# A minibinder against a Chitinophaga thioredoxin domain-containing protein

Target, possibly one domain of the full protein: MKRLTVICAAGVLCSLSITAQQVSGSLKGAEGKKLYLYSDDDNNPKDSLVIKEDGKFTFNTDATKAPAVNALVLESVNNPLLFVTGKEKTSYVLTAADFPIATSMKGSADDKAMQEYQKAFAPLLKRAGELNAEAKGINPDDEAAKQAFRDKAGKFSDEVIATGKKLVKDHPKEIASIWVLMNELRSRLSPEDFEALYTSLDAGLKETKYGKSAGKYLHDLKGETEVVEAEDFEQTDVNGNKVKLSSFRGKYVLVDFWASWCGPCRQENPNVVKAYNKFKDKNFTILGVSLDQDKESWVAAIKHDNLDWTQVSDLKGWGNEAARLYNINGIPANLLIDPKGRIIARNLRGAALEEKLAQILK

Starting binder, 80 residues: MMSIREKLEKILKSSKFRWSANYIFELMIIVVDAFDLDDDEFEEALDVVEEIYEDNPDNEYVRDLYEMLSKEYARRRRRR

Co-folded model of the target and the binder:
């Protein structure tokens, strides 16, 4: 038990145990239902209550964890109310029909920014549900329908990016900006776009645990673009011949990690083919490294997608030893290696791939 | 990326974030990508989703994912 004992001016011992911040409100239409309190670092509820007949609720959060993102989860409702443990009491006027969007609230700038985020993303969540329903009707053998869905998903992703970028720019001092950046945007952003948004944030926000986590992510992302010597590996091509990465010294080589079962890889393959055909006569080639386990599927995809360059695999799926060597945790992924065997770029896709090659291959 | 099992486990272990557009989007893409998996990887992905569905039967996105993969499993079995 930790206590701060303060001796008051009148000589009376005072014991101060202040560790809680109050979050409260009314939630009409949900009387008798459970409301759960979660923290962002725990999959189990910290507390729960049954909403009273007057609709009122009160929770206390651990103020020693401030700032910390928390969630109120209403029984049988997937979309929680997000709030931040902070310096101020927070209260909400809610209805079950509009949960988690409050009719009105009192609270910190952080809590207001969370409501703005959830309000802005509500139509995106609805549209995501509509896209999910559409996906259910896709014929698995219909390549055109699968590609059309992937294109539609890409446009949805653009809407998420645009909405999220606006929220980040509008709230440079509030936790919601880092929350949006890390939980809604980072997997969709280029390293440059991520860096620009992170750099725009207030210095005080960057010093929070959320800001430090995002800063570490940015640091790791930039470390992947440092020039380093490529570690050699050997795998077997489609004809059974052993091929070493070091056999490509003297040429620029794009080491392309992919698989026949990887939808995003198949979507990118036409861009890789375009780049190969444009630059193959300019001291450039590609080494495809497949994370397939089935040779027949691997060879069929090479033919279907016109991947007419050196292709290797150990047929170990995610156990692929070259992929493990380079800490490949997702595909498509690639490394651009110069004639001296140094990694000079990583994860070039679409227009960025062709632009980089044009810069270096004159 | 990670195996579909690893992606699913990462996404679905955080019930407090199942409202995010990224969460829903990643689950949608997993379905379409799963159609291109070989039978062994597909069955592994289905097994993971079934385990998670049994633990979370009221999660509509997990239920939808399970139903879509179950339909594909039946289709693949008819072709064998």
């Amino acid at each position: 038990m930790k206590r701060l004992t303060v001796i008051c001016a009148a000589g009376v011992l005072c014991s101060l145990s202040i560790t809680a911040q109050q979050v409260s409100g009314s939630l009409k239409g949900a009387e008798g239902k459970k409301l759960y309190l979660y923290s962002d670092d725990d999959n189990n509820p910290k507390d729960s209550l049954v909403i009273k007949e007057d609709g009122k609720f009160t929770f206390n959060t651990d103020a020693t964890k401030a700032p910390a993102v928390n969630a109120l989860v209403l029984e049988s409702v997937n979309n929680p109310l997000l709030f931040v443990t902070g310096k101020e009491k927070t209260s909400y006027v809610l209805t079950a029909a509009d949960f988690p969007i409050a009719t009105s609230m009192k609270g910190s700038a952080d809590d207001k920014a969370m409501q703005e985020y959830q309000k802005a993303f509500a139509p995106l969540l609805k549209r995501a549900g509509e896209l999910n329903a559409e996906a259910k009707g896709i014929n698995p053998d219909d390549e055109a329908a699968k590609q059309a869905f992937r294109d539609k998903a890409g446009k949805f992703s653009d809407e998420v990016i645009a909405t999220g970028k606006k929220l980040v720019k509008d709230h440079p001092k509030e936790i919601a900006s880092i929350w949006v950046l890390m939980n809604e945007l980072r997997s969709r952003l280029s390293p440059e776009d991520f860096e620009a948004l992170y750099t725009s944030l207030d210095a005080g926000l960057k010093e929070t645990k959320y800001g430090k986590s995002a800063g570490k992510y940015l640091h790791d992302l930039k470390g992947e673009t440092e020039v380093v010597e490529a570690e050699d590996f050997e795998q077997t091509d489609v004809n059974g011949n052993k091929v070493k990465l070091s056999s490509f010294r003297g040429k620029y080589v794009l080491v392309d990690f992919w698989a026949s079962w990887c939808g995003p890889c198949r979507q990118e393959n036409p861009n890789v083919v375009k780049a190969y055909n444009k630059f193959k006569d300019k001291n450039f080639t590609i080494l495809g490294v497949s994370l397939d386990q089935d040779k027949e599927s691997w060879v069929a995809a090479i033919k279907h997608d016109n991947l007419d360059w050196t292709q290797v695999s150990d047929l170990k799926g995610w156990g692929n030893e070259a992929a493990r060597l380079y800490n490949i945790n997702g595909i498509p992924a690639n490394l651009l290696i110069d004639p001296k065997g140094r990694i000079i770029a990583r994860n070039l896709r679409g227009a960025a791939l062709e632009e980089k090659l044009a810069q270096i291959l004159k | 990326m990670m195996s579909i099992r690893e992606k699913l486990e990462k996404i679905l272990k955080s019930s407090k974030f199942r409202w995010s557009a990224n969460y829903i989007f990643e689950l949608m893409i997993i379905v379409v990508d799963a159609f291109d998996l070989d039978d062994d990887e597909f069955e592994e992905a289905l097994d993971v989703v079934e385990e998670i569905y049994e633990d979370n039967p009221d999660n509509e996105y997990v239920r939808d994912l399970y139903e879509m993969l179950s339909k594909e499993y039946a289709r693949r079995r008819r072709r064998r």

The binder's helix 2 lies along a helical target surface, where nonpolar F121, A128, F149, A153 and F156 are bordered by charged K146, R150, E184 and R188. The preceding binder loop reaches target P80 and W179, while helix 4 meets target N132, K136, P140 and D141.

All structures and mutation effects here are inferred by computation, not measured. Each trial mutates the best binder so far, called the reference.

## Trial 1: F17→L, N22→Y, F35→I, D38→A

Loop residue F17 rests against target D40 and W179, while D38 has no steady partner. In helix 2, N22 hydrogen-bonds to target E184, S187 and R188, and F35 touches target P140 and K146.

Checked in silico, the set looks like a severe downgrade and is discarded. No reliable pose emerges. Tyrosine may crowd the polar site around position 22, but any of the mutations could contribute.

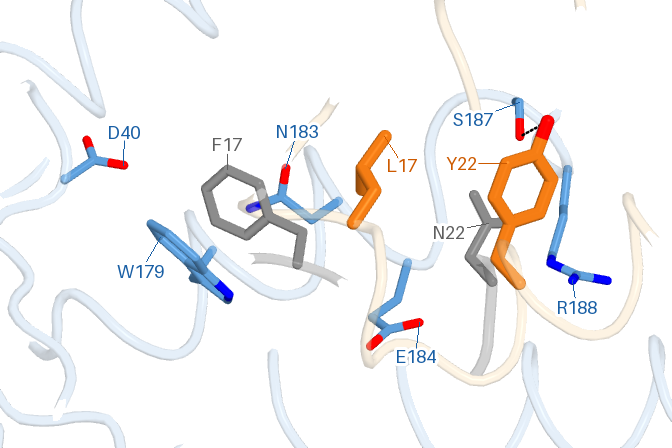
N22→Y and F17→L near target D40, W179, E184 and R188, with old side chains gray, new ones orange and target residues blue. Dashes in these pictures mark polar contacts in a single prediction; the description keeps to bonds found in a majority of the models.

## Trial 2: M28→R, K71→R

M28, in helix 2, contacts target L131, N132 and F149. K71, in helix 4, makes no lasting contact.

Against the reference, this variant's predicted binding is judged worse, and it is dropped. Its placement is uncertain, plausibly because R28 brings a charge onto a largely nonpolar patch.

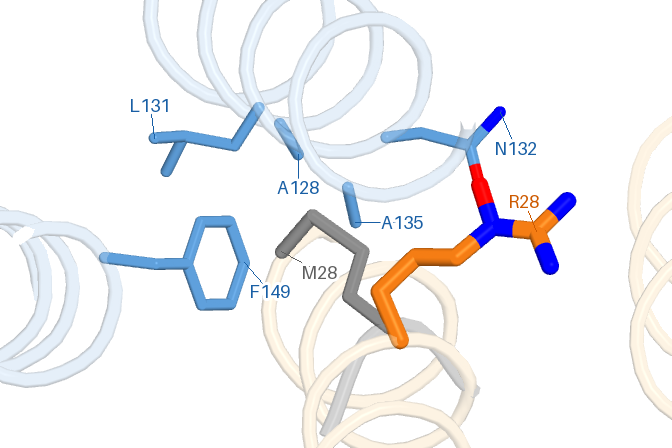
M28→R beside target L131, N132 and F149.

## Trial 3: M1→W, F25→L

Terminal M1 has no regular partner, whereas F25, in helix 2, sits against target A153, F156 and R188.

The computed verdict is a gain, and the variant becomes the reference. L25 keeps those neighbors and adds target S157, and binder V32 reaches target R150. W1 remains unengaged, so a better fit of the smaller leucine is the likelier cause.

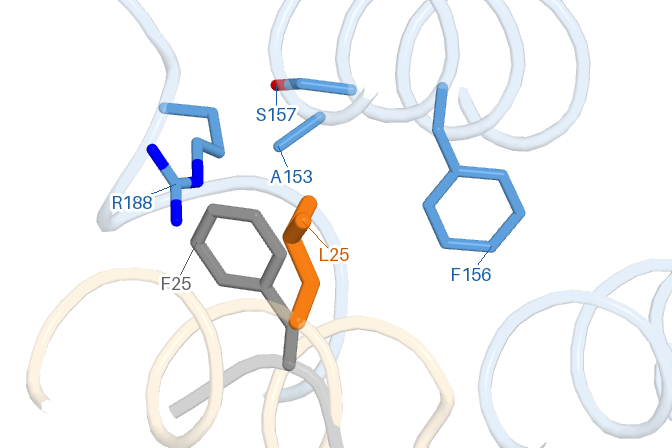
F25→L among target A153, F156, S157 and R188.

## Trial 4: Y61→S, R75→E

In helix 4, Y61 leans on target N132, while R75 touches target P140 and forms a salt bridge with target D141.

With these mutations, the binder is predicted to grip far worse, and the reference stands. Neither new residue holds a contact. Serine is probably too short, and glutamate is probably repelled by target D141.

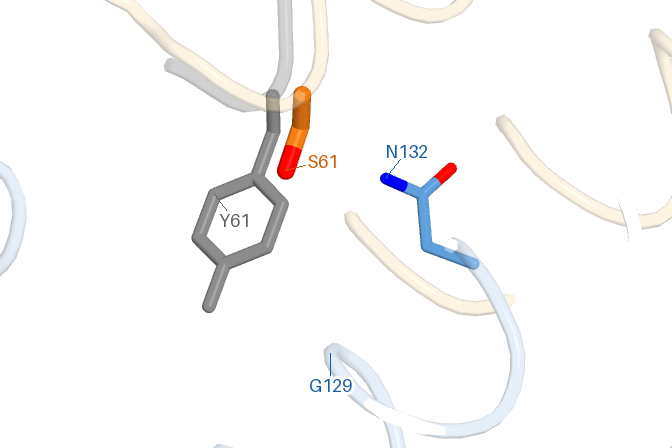
Y61→S near target G129 and N132.

## Trial 5: W19→A, L25→Y, F35→I, D64→W

Loop residue W19 touches target N78 and P80, L25 occupies the patch around target F156, and F35 meets target P140 and K146. D64, in helix 4, hydrogen-bonds to target N132 and pairs with target K136.

On computation, this looks like a large downgrade and is not kept. No dependable pose is found. Lost loop packing, crowding at 25 and removal of a salt bridge are all possible causes.

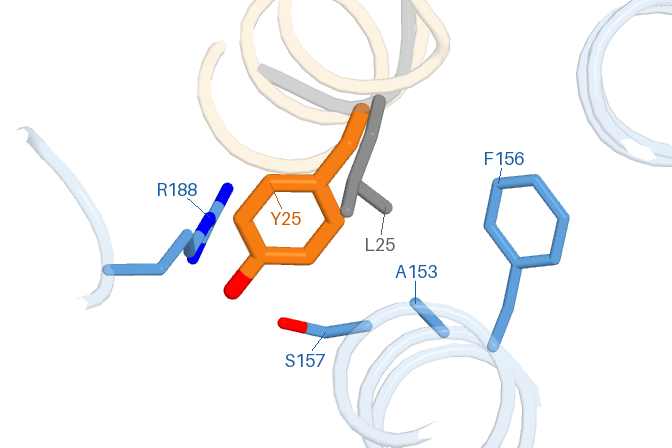
L25→Y, laid onto the earlier pose, with target A153, F156, S157 and R188.

## Trial 6: L25→P, F35→I

L25 contacts target A153, F156, S157 and R188, and F35 lies against target P140 and K146.

The variant's modelled binding is judged far worse, so the reference stays. It cannot be placed with confidence. Proline lacks a backbone amide hydrogen and may disrupt helix 2. F35→I has now appeared in three large losses, though never alone.

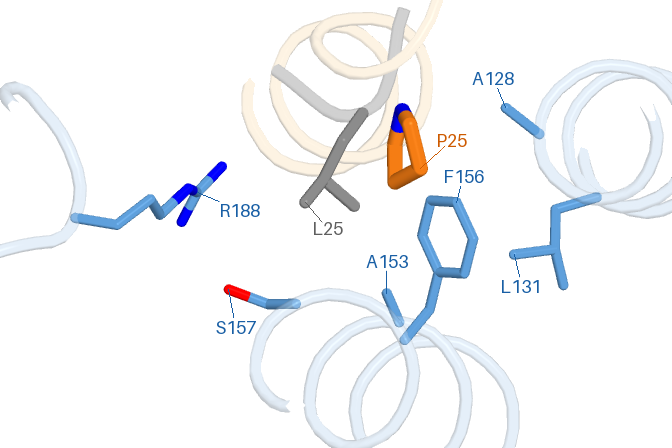
L25→P, laid onto the earlier pose, near target A153, F156 and S157.

## Trial 7: E60→K, R75→H

In helix 4, E60 hydrogen-bonds to target N78, and R75 engages target P140 and D141.

The predicted verdict is a loss, leaving the reference unchanged. K60 only grazes target N132, and H75 retains just a hydrogen bond to target D141. Shorter and mostly uncharged, histidine probably replaces arginine poorly, although the lost bond at 60 may also matter.

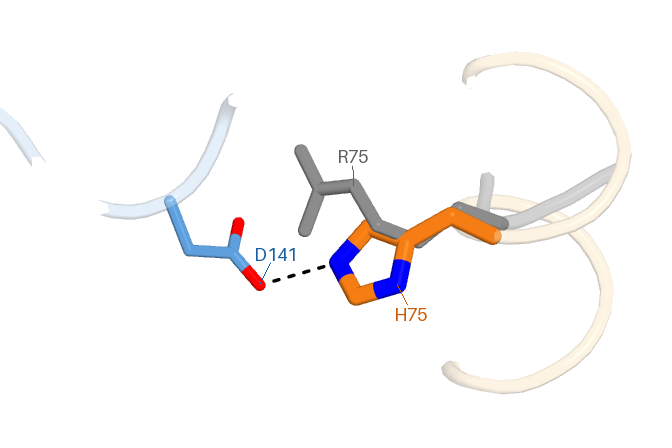
R75→H beside target D141, with the old binder laid onto the new pose.

## Trial 8: W19→Y, M28→A

W19 rests on target N78 and P80, and M28 spans target A128, L131, N132 and F149.

With this pair, the binder is expected to grip better, and both mutations carry forward. Y19 adds target N79 and L125, while A28 keeps only target N132. Binder F17 gains target Y38, and binder V31 and V32 reach target A135, though contacts with target D40 (from K16) and R150 (from V32) disappear. Smaller side chains may let the loop and helix settle more favorably.

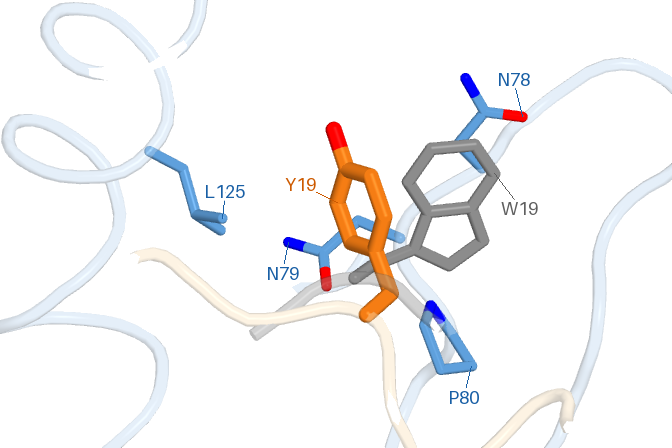
W19→Y among target N78, N79, P80 and L125.

## Trial 9: I24→T, L25→N

In helix 2, I24 touches target A128, and L25 covers the patch around target F156.

Checked computationally, the pair looks like a steep downgrade and is set aside. T24 still meets target A128, but N25 keeps only target F156, and binder V31 and V32 leave target A135. Burying two polar groups probably costs more than new contacts elsewhere repay.

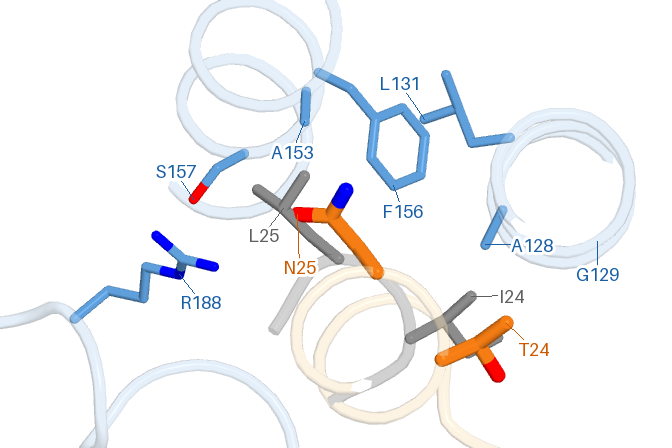
L25→N and I24→T near target A128, A153 and F156, with the old binder laid onto the new pose.

## Trial 10: N22→S, Y23→F, V49→A, V62→I

N22 hydrogen-bonds to target E184, S187 and R188. Y23, V49 and V62, in helices 2, 3 and 4, lack steady target partners.

The variant's predicted binding is judged better, making it the reference. S22 gives up target S187 but adds hydrogen bonds to the backbones of target E184 and R188, perhaps because a short side chain allows closer approach. The other three remain unengaged, though they could act through the fold.

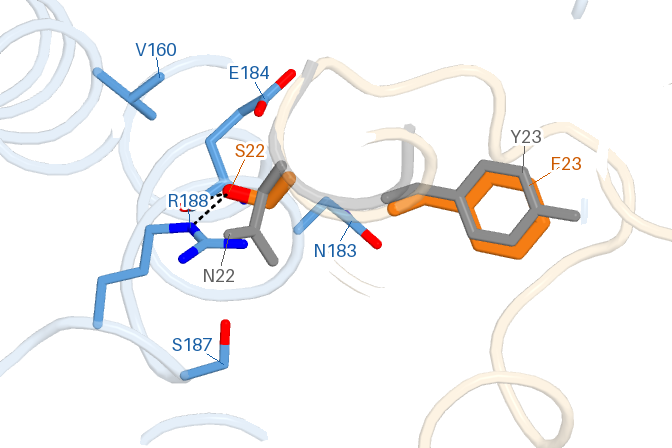
N22→S and Y23→F with target E184, S187 and R188.

## Trial 11: K16→N, L25→S, D33→E, E60→Y

Loop residue K16 hydrogen-bonds to the backbone of target N43, and L25 sits by target F156. D33, in helix 2, pairs with target R150, and E60 bonds to target N78.

The computed verdict is neutral, and the reference is retained. N16 bonds to the backbone of target D40 and Y60 to target K136, while E33 loses the salt bridge. S25 touches target F156 and hydrogen-bonds to target R188. New bonds may offset the losses, so position 25 need not be strictly nonpolar.

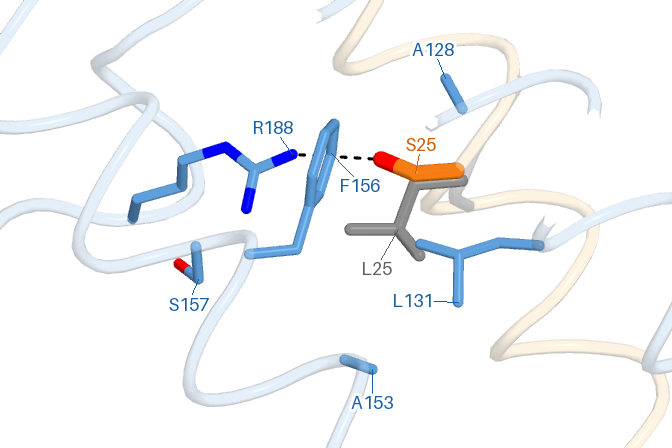
L25→S near target A153, F156 and R188.

## Trial 12: S14→E, K16→P

S14, in helix 1, merely brushes target N183, and K16 contacts target N43.

With these mutations, the modelled grip improves, and both are adopted. E14 forms a salt bridge with target R186, and P16 nestles against target D40 and W179. Binder D64 gains a hydrogen bond to target N132, while binder S20 loses one to target N183. Charge pairing and a stiffer loop may both help.

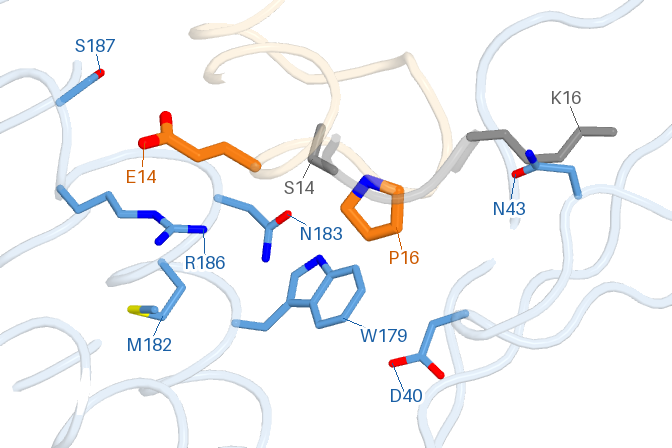
K16→P and S14→E with target D40, N43, W179 and R186.

## Trial 13: W1→M, F35→L

W1 just skims target R349, and F35 contacts target P140 and K146.

In silico, the pair looks like a wash, so the reference holds. M1 makes a backbone hydrogen bond with target I331, and L35 keeps phenylalanine's partners, suggesting that an aromatic ring is dispensable there.

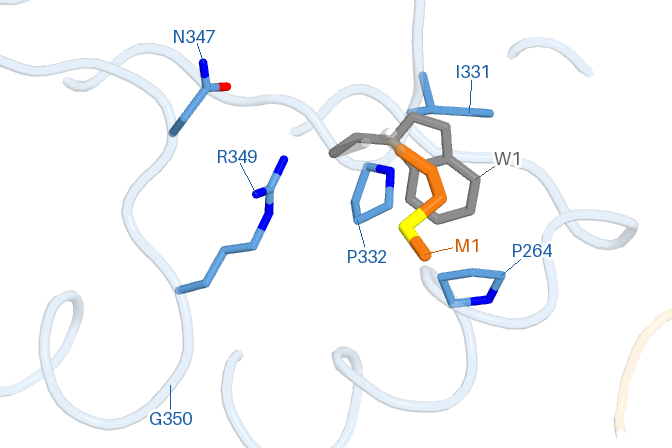
W1→M near target I331, P332 and R349.

## The final design and what the target favors

The overall best comes from trial 12: WMSIREKLEKILKESPFRYSASFILELAIIVVDAFDLDDDEFEEALDVAEEIYEDNPDNEYIRDLYEMLSKEYARRRRRR

It carries M1→W, S14→E, K16→P, W19→Y, N22→S, Y23→F, F25→L, M28→A, V49→A and V62→I. Its predicted binding is far better than the starting binder's, and its interface is modelled with confidence.

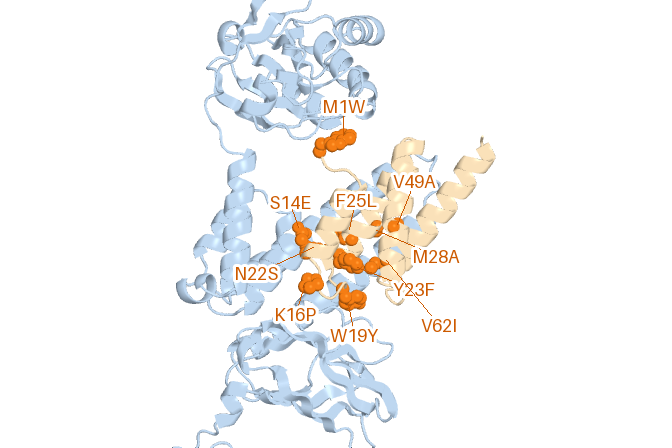
The final complex, with the target pale blue, the binder pale orange and side chains that differ from the start as orange spheres.

Because mutations come in groups, individual preferences remain inferences. Ahead of helix 2, the predictions favor an acid at 14 facing target R186, proline at 16 and phenylalanine at 17 against target W179, and tyrosine at 19 on target P80.

Along helix 2, they favor a small hydrogen-bonding residue at 22, aliphatic side chains at 24, 25 and 32, alanine at 28, and phenylalanine or leucine at 35. Binder D33 and D36 complement the target's basic K146 and R150 patch. Helix 4 fares best retaining E60, Y61, D64 and R75, opposite target N78, N132, K136 and D141 respectively.

The predictions disfavor combinations that put tyrosine at 22 or 25, proline within helix 2, polar residues at both 24 and 25, arginine at 28 or isoleucine at 35, or that remove the positive charge at 75.